The starting design is an antibody Fv with no reliably predicted position on its target, the UPF0225 protein Rmet_0111 from Cupriavidus metallidurans. All structures and outcomes here are computed, with the effect of each swap inferred from a predicted complex rather than measured.

Target sequence: MTNKGRAGTGPAPCPCGNGAYDTCCGRFHRGEASPPTAEALMRSRYSAYVLGDVSWLRQTWHASTCPPDLSADPGTNWLGLTVKSHAQQDATHATVEFVARYKVGGRAHRLHELSRFVFESREPGEASRWLYVDGDLREPA

Starting design: VH: QVQLVQSGAEVKKPGASVKVSCKASGYTLLPQLDHWVRQAPGQGLEWMGYIIFGRGKAKYNEKFRGKATMTSDTSASTAYMELSSLRSDDTAVYYCARSLFNDLQRLYWGQGTTVTVSS VL: DIVMTQSPSTLSASVGDRVTITCKASQDIDDDLAWYQQKPGKAPKLLISDASNLQSGVPSRFSGSGSGTEFTLTISSLQPDDFATYFCQQGRTLRLTFGQGTKLEIK

Backbone model:
Amino acid sequence: MTNKGRAGTGPAPCPCGNGAYDTCCGRFHRGEASPPTAEALMRSRYSAYVLGDVSWLRQTWHASTCPPDLSADPGTNWLGLTVKSHAQQDATHATVEFVARYKVGGRAHRLHELSRFVFESREPGEASRWLYVDGDLREPA
Amino acid sequence: QVQLVQSGAEVKKPGASVKVSCKASGYTLLPQLDHWVRQAPGQGLEWMGYIIFGRGKAKYNEKFRGKATMTSDTSASTAYMELSSLRSDDTAVYYCARSLFNDLQRLYWGQGTTVTVSS
Amino acid sequence: DIVMTQSPSTLSASVGDRVTITCKASQDIDDDLAWYQQKPGKAPKLLISDASNLQSGVPSRFSGSGSGTEFTLTISSLQPDDFATYFCQQGRTLRLTFGQGTKLEIK
Repeated sequence: MTNKGRAGTGPAPCPCGNGAYDTCCGRFHRGEASPPTAEALMRSRYSAYVLGDVSWLRQTWHASTCPPDLSADPGTNWLGLTVKSHAQQDATHATVEFVARYKVGGRAHRLHELSRFVFESREPGEASRWLYVDGDLREPA
Repeated sequence: QVQLVQSGAEVKKPGASVKVSCKASGYTLLPQLDHWVRQAPGQGLEWMGYIIFGRGKAKYNEKFRGKATMTSDTSASTAYMELSSLRSDDTAVYYCARSLFNDLQRLYWGQGTTVTVSS
Repeated sequence: DIVMTQSPSTLSASVGDRVTITCKASQDIDDDLAWYQQKPGKAPKLLISDASNLQSGVPSRFSGSGSGTEFTLTISSLQPDDFATYFCQQGRTLRLTFGQGTKLEIK
């Protein structure tokens, strides 16, 4: 069977908007590379939302904030991602501001968040990686 | 799909406190609010406040500031609401209700927890 | 806070009647209004979101209309199961507010 990125059928576009899935977020989802920046991680997490890849979301979520029973949102139709800004405060802290558009129940919505990321080991002795912590949500208009 | 299961009915004496729990299952990666709503016998629905699930930020209806304390335990997928210094007029059904942060018209309701305060 | 005012407080009607319940908001809420049905001892049940969007599994005799500050819930032909209390709720702001409720009673 094809992987979630439509391997073997020609280049499928990456949900994050940055080229082909197999050479963009697909590399990270398949474990072939780690996201090199918080923005790359955030884009890969958006693609995982679109594809229903709960495993990627959980493994890239800081343990202190990761919900215990994550599940896909099958009633959600994702419409696109816009990255508004990316700032790295120091070697191990970064923020990414984005807007993700989606539909639920036939109504369009926007998720506008300033997300916080840290670069650290998930387990003692493992290589450091970017992890999503939490973020500041903008109120609906 | 979303299920909210609240803790069981409570009978308390005046001056005691009570902590109501609301456990969620089968839900969702999108940002969420857990609202608390009171309904006294024969009365309408009264919004008490919300907590942003997993972020610990709460906002209270002024009427309940100092009376109610809302918290959450992300690892248990559970929200809590504690009422202190109970009086007989705190007798009511207390509901938790969950919404997406940006879809405040689609509430998923718990079954309600009856709190009875009597001497 | 956005104050939601319902009318009437109590409505007596017979099976087969057409009834209308009105909800007024103290400020413009666009179409960010929900309607709920509540039976004794039960949690509220969502009937209509976004002023007019009928929820799955809700009978088509229920309809909602309005925008801005005035909204109506209409039941076109009452059935025995419809005798309950009805609430409106604004979803414009994070500080949710509800109408005081309309008790629909059998005449």

Numbering runs sequentially along each chain, without an antibody numbering scheme. Each mutant is made from, and compared with, the best design so far, called the baseline.

The first mutant is heavy-chain p.Leu29Lys, in CDR-H1, where the leucine has no established partners. The predicted interface is less stable, so leucine stays. The binder's placement remains uncertain, though one possible reading is that this position dislikes a charged side chain.

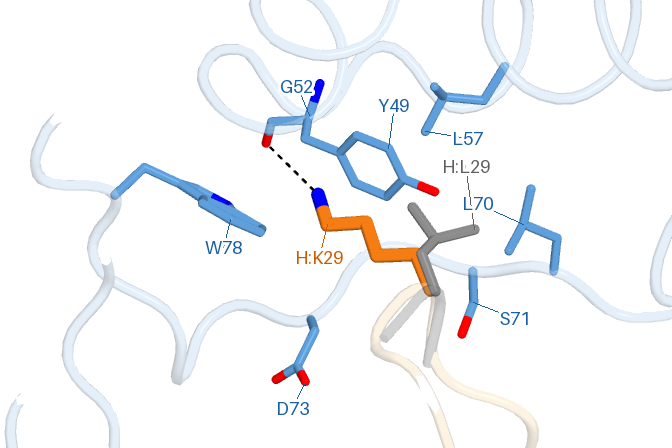
Heavy-chain p.Leu29Lys, with the old side chain gray, the new one orange, and target residues including Tyr49, Leu57 and Leu70 blue. In every panel, a dashed line is a polar contact in that particular model; the text follows the consensus of the predictions, so the two can differ.

Heavy-chain p.Thr28Ser and light-chain p.Arg92Leu remove a methyl group from CDR-H1 and a charge from CDR-L3, at sites with no dependable contacts. Predicted affinity stays about where it was, and neither swap is kept. No clear binding mode emerges.

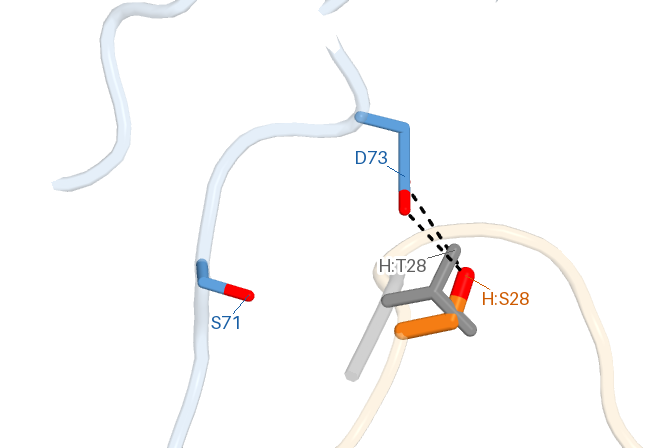
Heavy-chain p.Thr28Ser, with target Ser71 and Asp73.

Heavy-chain p.Ser99Asn/p.Leu100Pro alters two CDR-H3 residues whose partners are unknown. The modeled complex suggests essentially unchanged binding, and the baseline stands. Proline restricts a loop's backbone, but the binder still finds no definite seat.

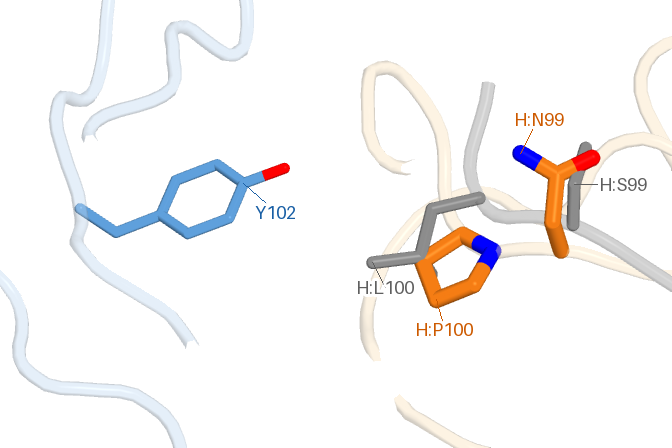
Heavy-chain p.Ser99Asn/p.Leu100Pro, with target Tyr102.

Heavy-chain p.Arg55Ser, in CDR-H2, and light-chain p.Arg92Val replace two arginines that have no assignable contacts. This mutant is predicted to bind more loosely than the baseline and is dropped. Two positive charges are gone, but without a trustworthy pose the loss cannot be traced to either.

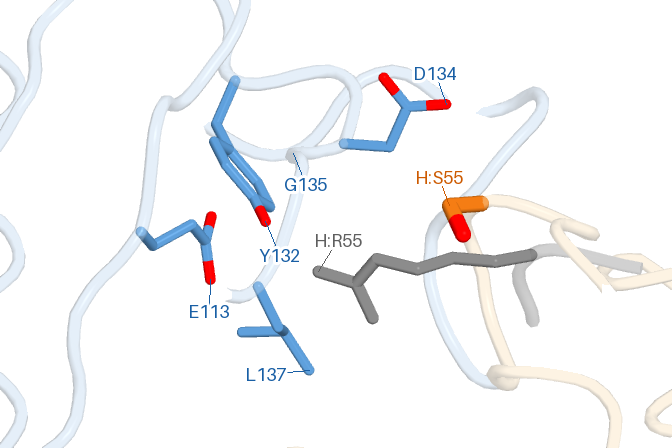
Heavy-chain p.Arg55Ser, with target Glu113, Tyr132, Asp134 and Leu137.

Heavy-chain p.Phe53Ile, in CDR-H2, and light-chain p.Arg92Ile put branched hydrophobic side chains at two sites with unresolved surroundings. The modeled interface is probably less stable, so both are set aside. The complex is too uncertain to supply a reason.

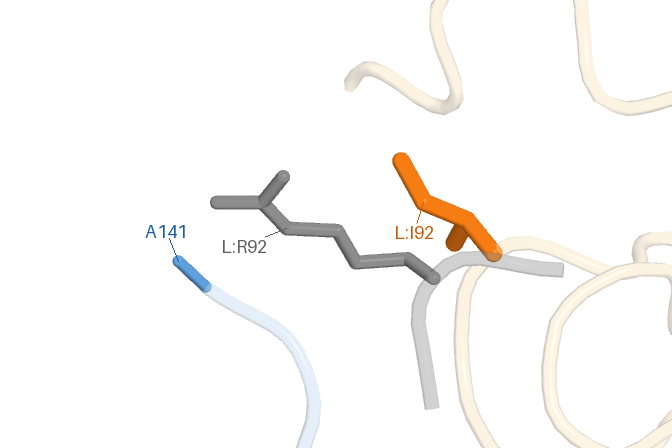
Light-chain p.Arg92Ile, with target Ala141.

Light-chain p.Arg92Lys keeps the charge of that arginine, whose partners are still undefined. Expected affinity holds roughly level, and arginine stays. Trading its guanidinium group for an amine leaves the docking unsettled.

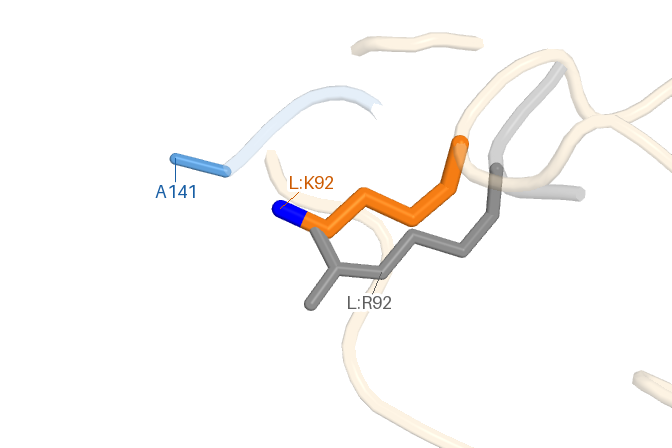
Light-chain p.Arg92Lys, with target Ala141.

Heavy-chain p.Thr28Phe/p.Leu29Phe puts aromatic rings on two CDR-H1 neighbors that have no firm contacts. The modeled complex suggests tighter binding, and this mutant becomes the baseline. The binder now has a defined pose. Its Phe28 rests on target Asp73 and Pro74, while its Phe29 nestles among target Tyr49, Gly52, Val54, Leu57 and Leu70 through Ala72, with backbone hydrogen bonds to Ser71 and Asp73. Filling this largely hydrophobic pocket plausibly anchors the loop, although the two swaps share the credit.

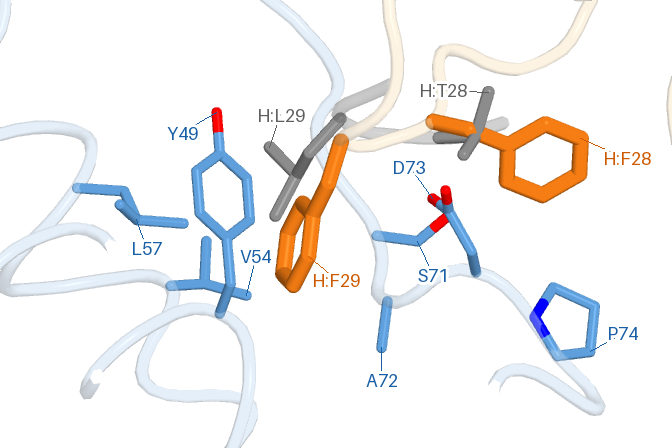
Heavy-chain p.Thr28Phe/p.Leu29Phe, with target Tyr49, Val54, Leu57, Asp73 and Pro74.

Next is heavy-chain p.Leu30Ile/p.Phe101Trp. The leucine touches target Asp73, Trp78 and Tyr102, and the phenylalanine, in CDR-H3, touches target Leu111 and Leu137. The prediction is a tighter binder, and both swaps carry forward. Isoleucine keeps the same partners, whereas tryptophan spreads along target Leu137 through Pro140 and hydrogen-bonds to the backbone of Arg138. Its larger ring and NH donor offer a likely explanation, though this pair does not isolate them.

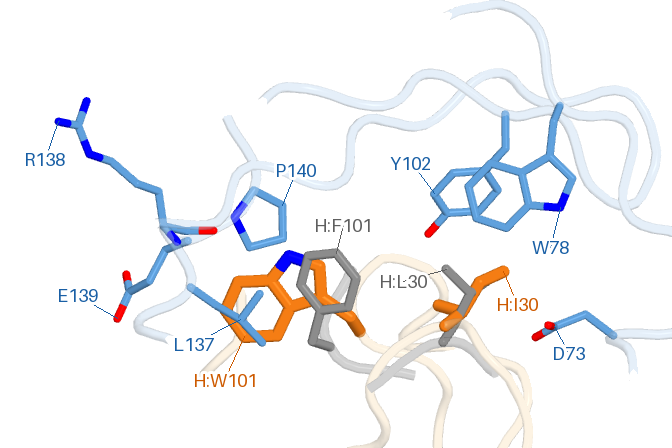
Heavy-chain p.Leu30Ile/p.Phe101Trp, with target Trp78, Tyr102 and Leu137 through Pro140.

Heavy-chain p.Tyr27Arg/p.Ile30Leu changes a tyrosine lying against target Pro67 and Leu70, and the isoleucine beside target Asp73, Trp78 and Tyr102. The computed interface is less stable, so the baseline holds. Arginine preserves the backbone hydrogen bonds to target Asp69 and Ser71 and also reaches Trp61, while leucine trades packing against target Asp73 for Leu111. Heavy-chain Phe28 slips off target Pro74, but these mixed changes do not clearly explain the loss.

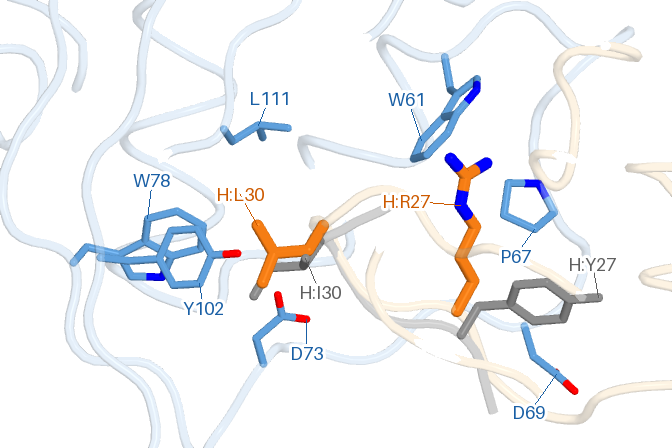
Heavy-chain p.Tyr27Arg/p.Ile30Leu, with target Trp61, Pro67, Trp78 and Tyr102.

Heavy-chain p.Phe28Thr/p.Trp101Tyr replaces the rings covering target Asp73 and Pro74 and target Leu137 through Pro140. Predicted affinity falls, and the mutant is discarded. Threonine hydrogen-bonds to target Asp73 but leaves Pro74, and tyrosine bonds to the target Arg110 backbone while giving up Arg138 through Pro140. The new polar contacts apparently fail to repay the lost packing.

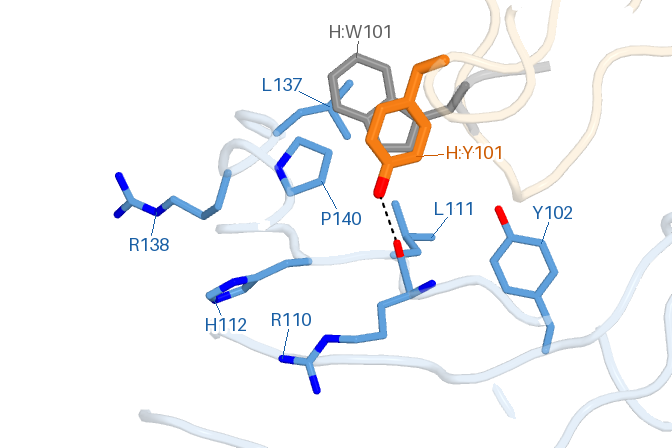
Heavy-chain p.Trp101Tyr, with target Arg110, Leu111, Leu137 and Pro140.

In heavy-chain p.Phe29Tyr/p.Asn102Met, the outgoing phenylalanine occupies the hydrophobic pocket, and the CDR-H3 asparagine touches target His109 and Pro140 and bonds to the Arg110 backbone. The modeled complex suggests slightly tighter binding, so both swaps are adopted. Tyrosine hydrogen-bonds to target Tyr49 and shifts toward Trp61 and Trp78. Methionine lies against target Pro140 and bonds through its backbone to His109. Either the new hydroxyl or a greasier neighbor for the proline could account for the small gain.

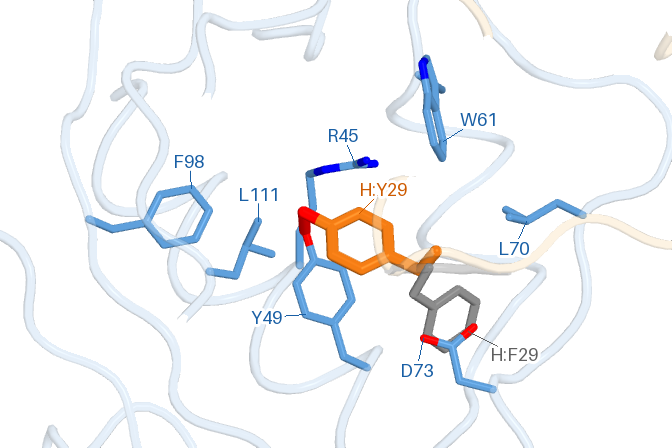
Heavy-chain p.Phe29Tyr, with target Tyr49, Trp61, Leu70 and Asp73.

Heavy-chain p.Trp101Phe alters only the tryptophan, which now touches target Leu137 and Glu139 and makes a backbone hydrogen bond to Tyr102. This binder is predicted to be far looser than the baseline, and tryptophan stays. Phenylalanine keeps both packing partners but loses that bond, even as heavy-chain Lys59 gains a salt bridge to target Glu139. The bulkier indole may both cover this surface better and hold the loop's backbone in place.

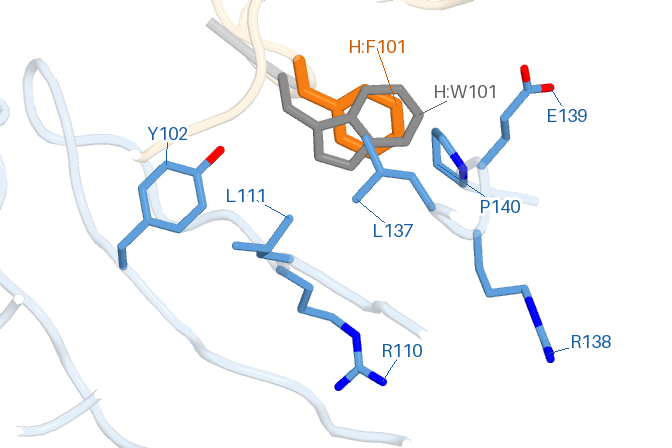
Heavy-chain p.Trp101Phe, with target Tyr102, Leu111, Leu137 and Glu139.

Heavy-chain p.Ile30Leu/p.Met102Asn replaces the isoleucine against target Asp73, Trp78 and Tyr102 and the methionine against target Pro140. The predicted interface is far less stable, and neither swap survives. Leucine keeps the same contacts, while asparagine leaves target Pro140 for His109 and the Arg110 backbone. Heavy-chain Trp101 also loses its bond to target Tyr102. That hints at methionine supporting CDR-H3, without separating the two effects.

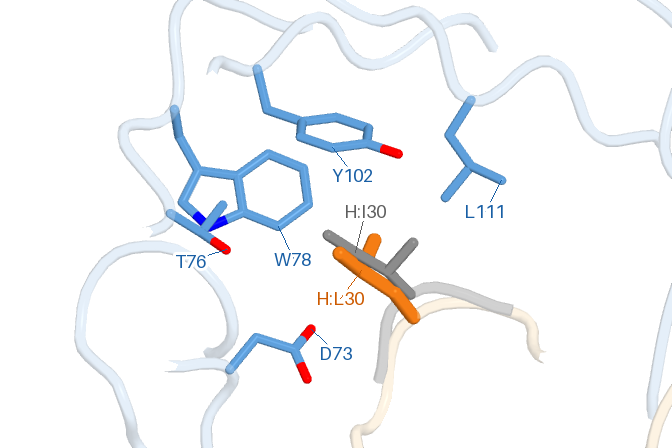
Heavy-chain p.Ile30Leu, with target Asp73, Trp78 and Tyr102.

Heavy-chain p.Phe28Tyr adds a hydroxyl to the ring on target Asp73 and Pro74. Computed affinity rises slightly, making this the baseline. The tyrosine lies along target Ser71, Ala72 and Asp73, and heavy-chain Arg55 gains a hydrogen bond to target Tyr132. A more polar ring may suit this fairly polar stretch of loop.

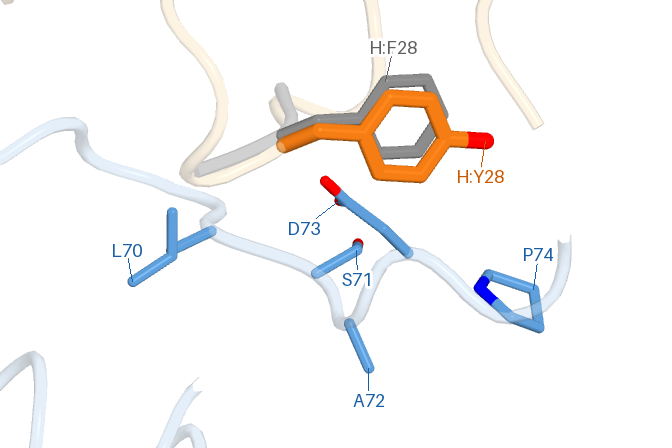
Heavy-chain p.Phe28Tyr, with target Leu70 through Pro74.

Heavy-chain p.Tyr27Arg/p.Tyr29Phe/p.Ile30Leu reworks CDR-H1. Beforehand, the first tyrosine touches target Pro67 through Asp69, the second touches target Tyr49, Leu57, Ser71, Ala72 and Trp78, and the isoleucine meets target Asp73, Trp78 and Tyr102. The modeled complex suggests tighter binding, and all three swaps are kept. Phenylalanine picks up target Gly52, Val54 and Leu70, and both it and leucine form backbone hydrogen bonds to target Asp73. Arginine retains the backbone pairing with target Asp69 and Ser71.

A better-seated loop is a plausible cause, but context seems to matter. The same three residues were present in the unsuccessful p.Tyr27Arg/p.Ile30Leu mutant, which lacked heavy-chain Tyr28 and Met102.

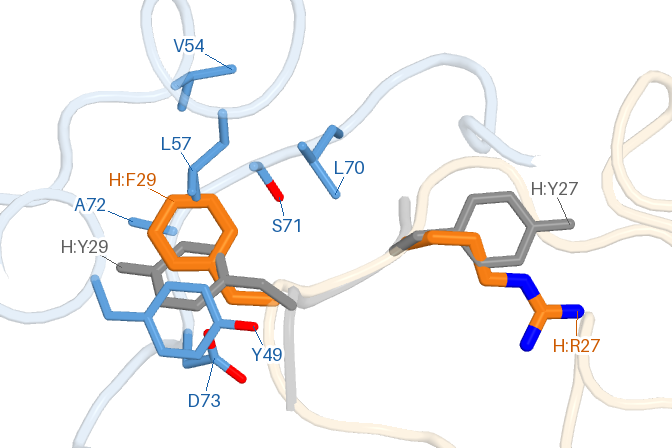
Heavy-chain p.Tyr27Arg/p.Tyr29Phe, with target Tyr49, Val54, Leu57 and Leu70 through Asp73.

Heavy-chain p.Phe29Leu/p.Trp101Phe changes the ring in the target's Tyr49 pocket and the one on target Leu111, Leu137 and Glu139. The prediction is a far looser binder, so the baseline remains. Leucine no longer reaches target Gly52 or Val54, and phenylalanine keeps only target Leu137, losing the backbone bond to Tyr102. Both sites appear underfilled.

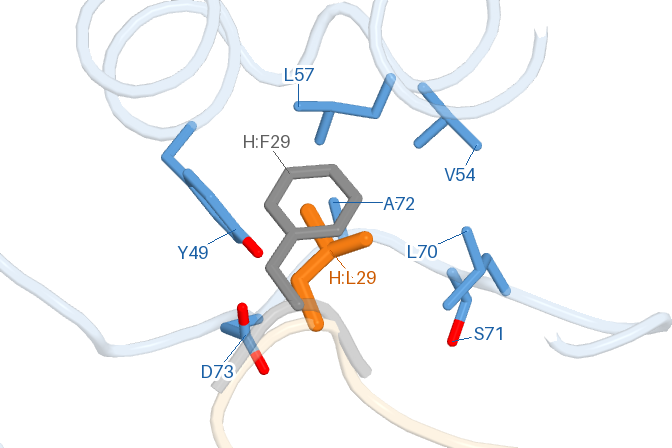
Heavy-chain p.Phe29Leu, with target Tyr49, Val54, Leu57 and Leu70.

Heavy-chain p.Tyr28Phe/p.Phe29Leu pairs the same pocket swap with a change to the tyrosine, now on target Asp73 and Pro74. The modeled interface is far less stable, and the mutant is dropped. The new phenylalanine keeps those partners, but leucine again misses target Gly52 and Val54, and heavy-chain Arg27, Thr74 and Ser77 lose contact with target Pro67, Thr65 and Pro68, respectively. Since the hydroxyl alone made only a slight difference earlier, the smaller pocket residue is the likelier cause.

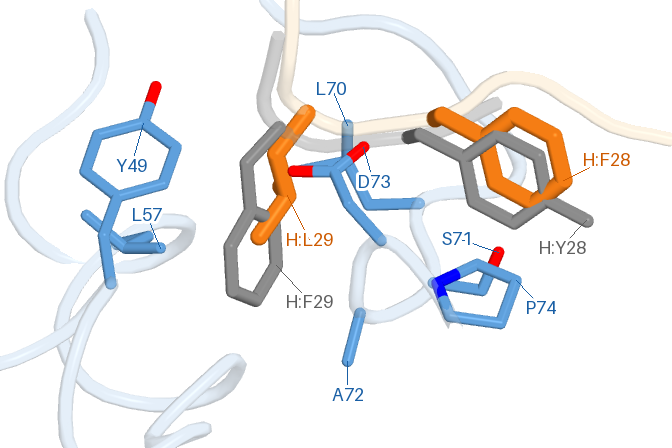
Heavy-chain p.Tyr28Phe/p.Phe29Leu, with target Tyr49, Leu57 and Leu70 through Pro74.

Heavy-chain p.Met102Gln and light-chain p.Asp31Tyr replace the methionine on target His109 and Pro140 and a CDR-L1 aspartate salt-bridged to target Arg107. Predicted affinity falls, and both swaps are rejected. Glutamine reaches target Ala141 and the Arg110 backbone but leaves Pro140, while tyrosine contacts target Arg107 without pairing its charge. Losing either the hydrophobic contact or the salt bridge could be responsible.

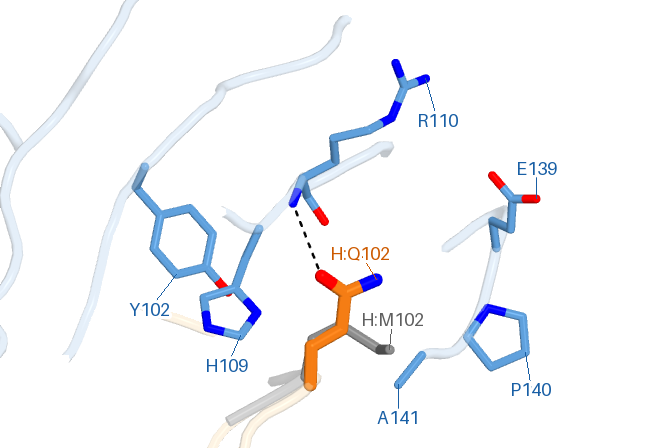
Heavy-chain p.Met102Gln, with target His109, Arg110, Pro140 and Ala141.

The best design overall differs from the start by heavy-chain p.Tyr27Arg/p.Thr28Tyr/p.Leu29Phe/p.Phe101Trp/p.Asn102Met. It has a confidently modeled interface and is predicted to bind far better than the starting design.

Final design: VH: QVQLVQSGAEVKKPGASVKVSCKASGRYFLPQLDHWVRQAPGQGLEWMGYIIFGRGKAKYNEKFRGKATMTSDTSASTAYMELSSLRSDDTAVYYCARSLWMDLQRLYWGQGTTVTVSS VL: DIVMTQSPSTLSASVGDRVTITCKASQDIDDDLAWYQQKPGKAPKLLISDASNLQSGVPSRFSGSGSGTEFTLTISSLQPDDFATYFCQQGRTLRLTFGQGTKLEIK

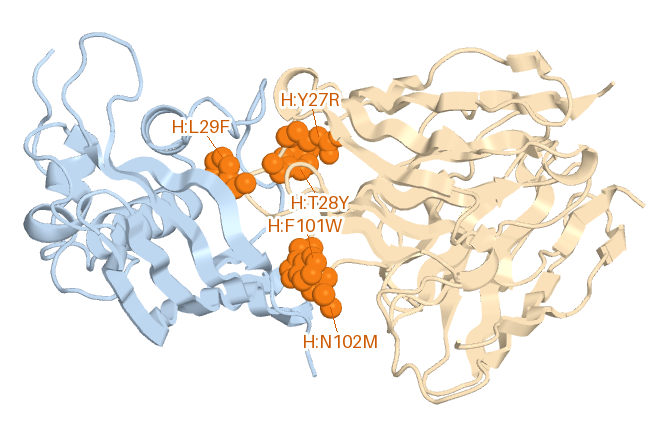
The whole final complex, with the target pale blue, the binder pale orange, and side chains that differ from the start as orange spheres.

Against this target, the predictions favor two aromatic anchors on the heavy chain: Phe29 in the pocket lined by target Tyr49, Val54, Leu57 and Leu70, and Trp101 across target Leu111, Leu137 and Glu139. Tyrosine also appears workable at the first. Beside them, the favored heavy-chain residues are an aromatic at 28, with a slight edge for tyrosine, and methionine at 102 against target Pro140, though methionine is never tested alone. Heavy-chain 27 pairs with the target's backbone as either tyrosine or arginine, and 30 packs as leucine or isoleucine, with the preference apparently depending on context.

Complementary charges surround this core in the model. Heavy-chain Arg55 meets target Glu113, and light-chain Asp31, Asp32 and Asp50 gather around target Arg107. The predictions favor preserving those pairs, and argue against shrinking either anchor, putting lysine at heavy-chain 29, or trading packing on the target's prolines for polar side-chain hydrogen bonds.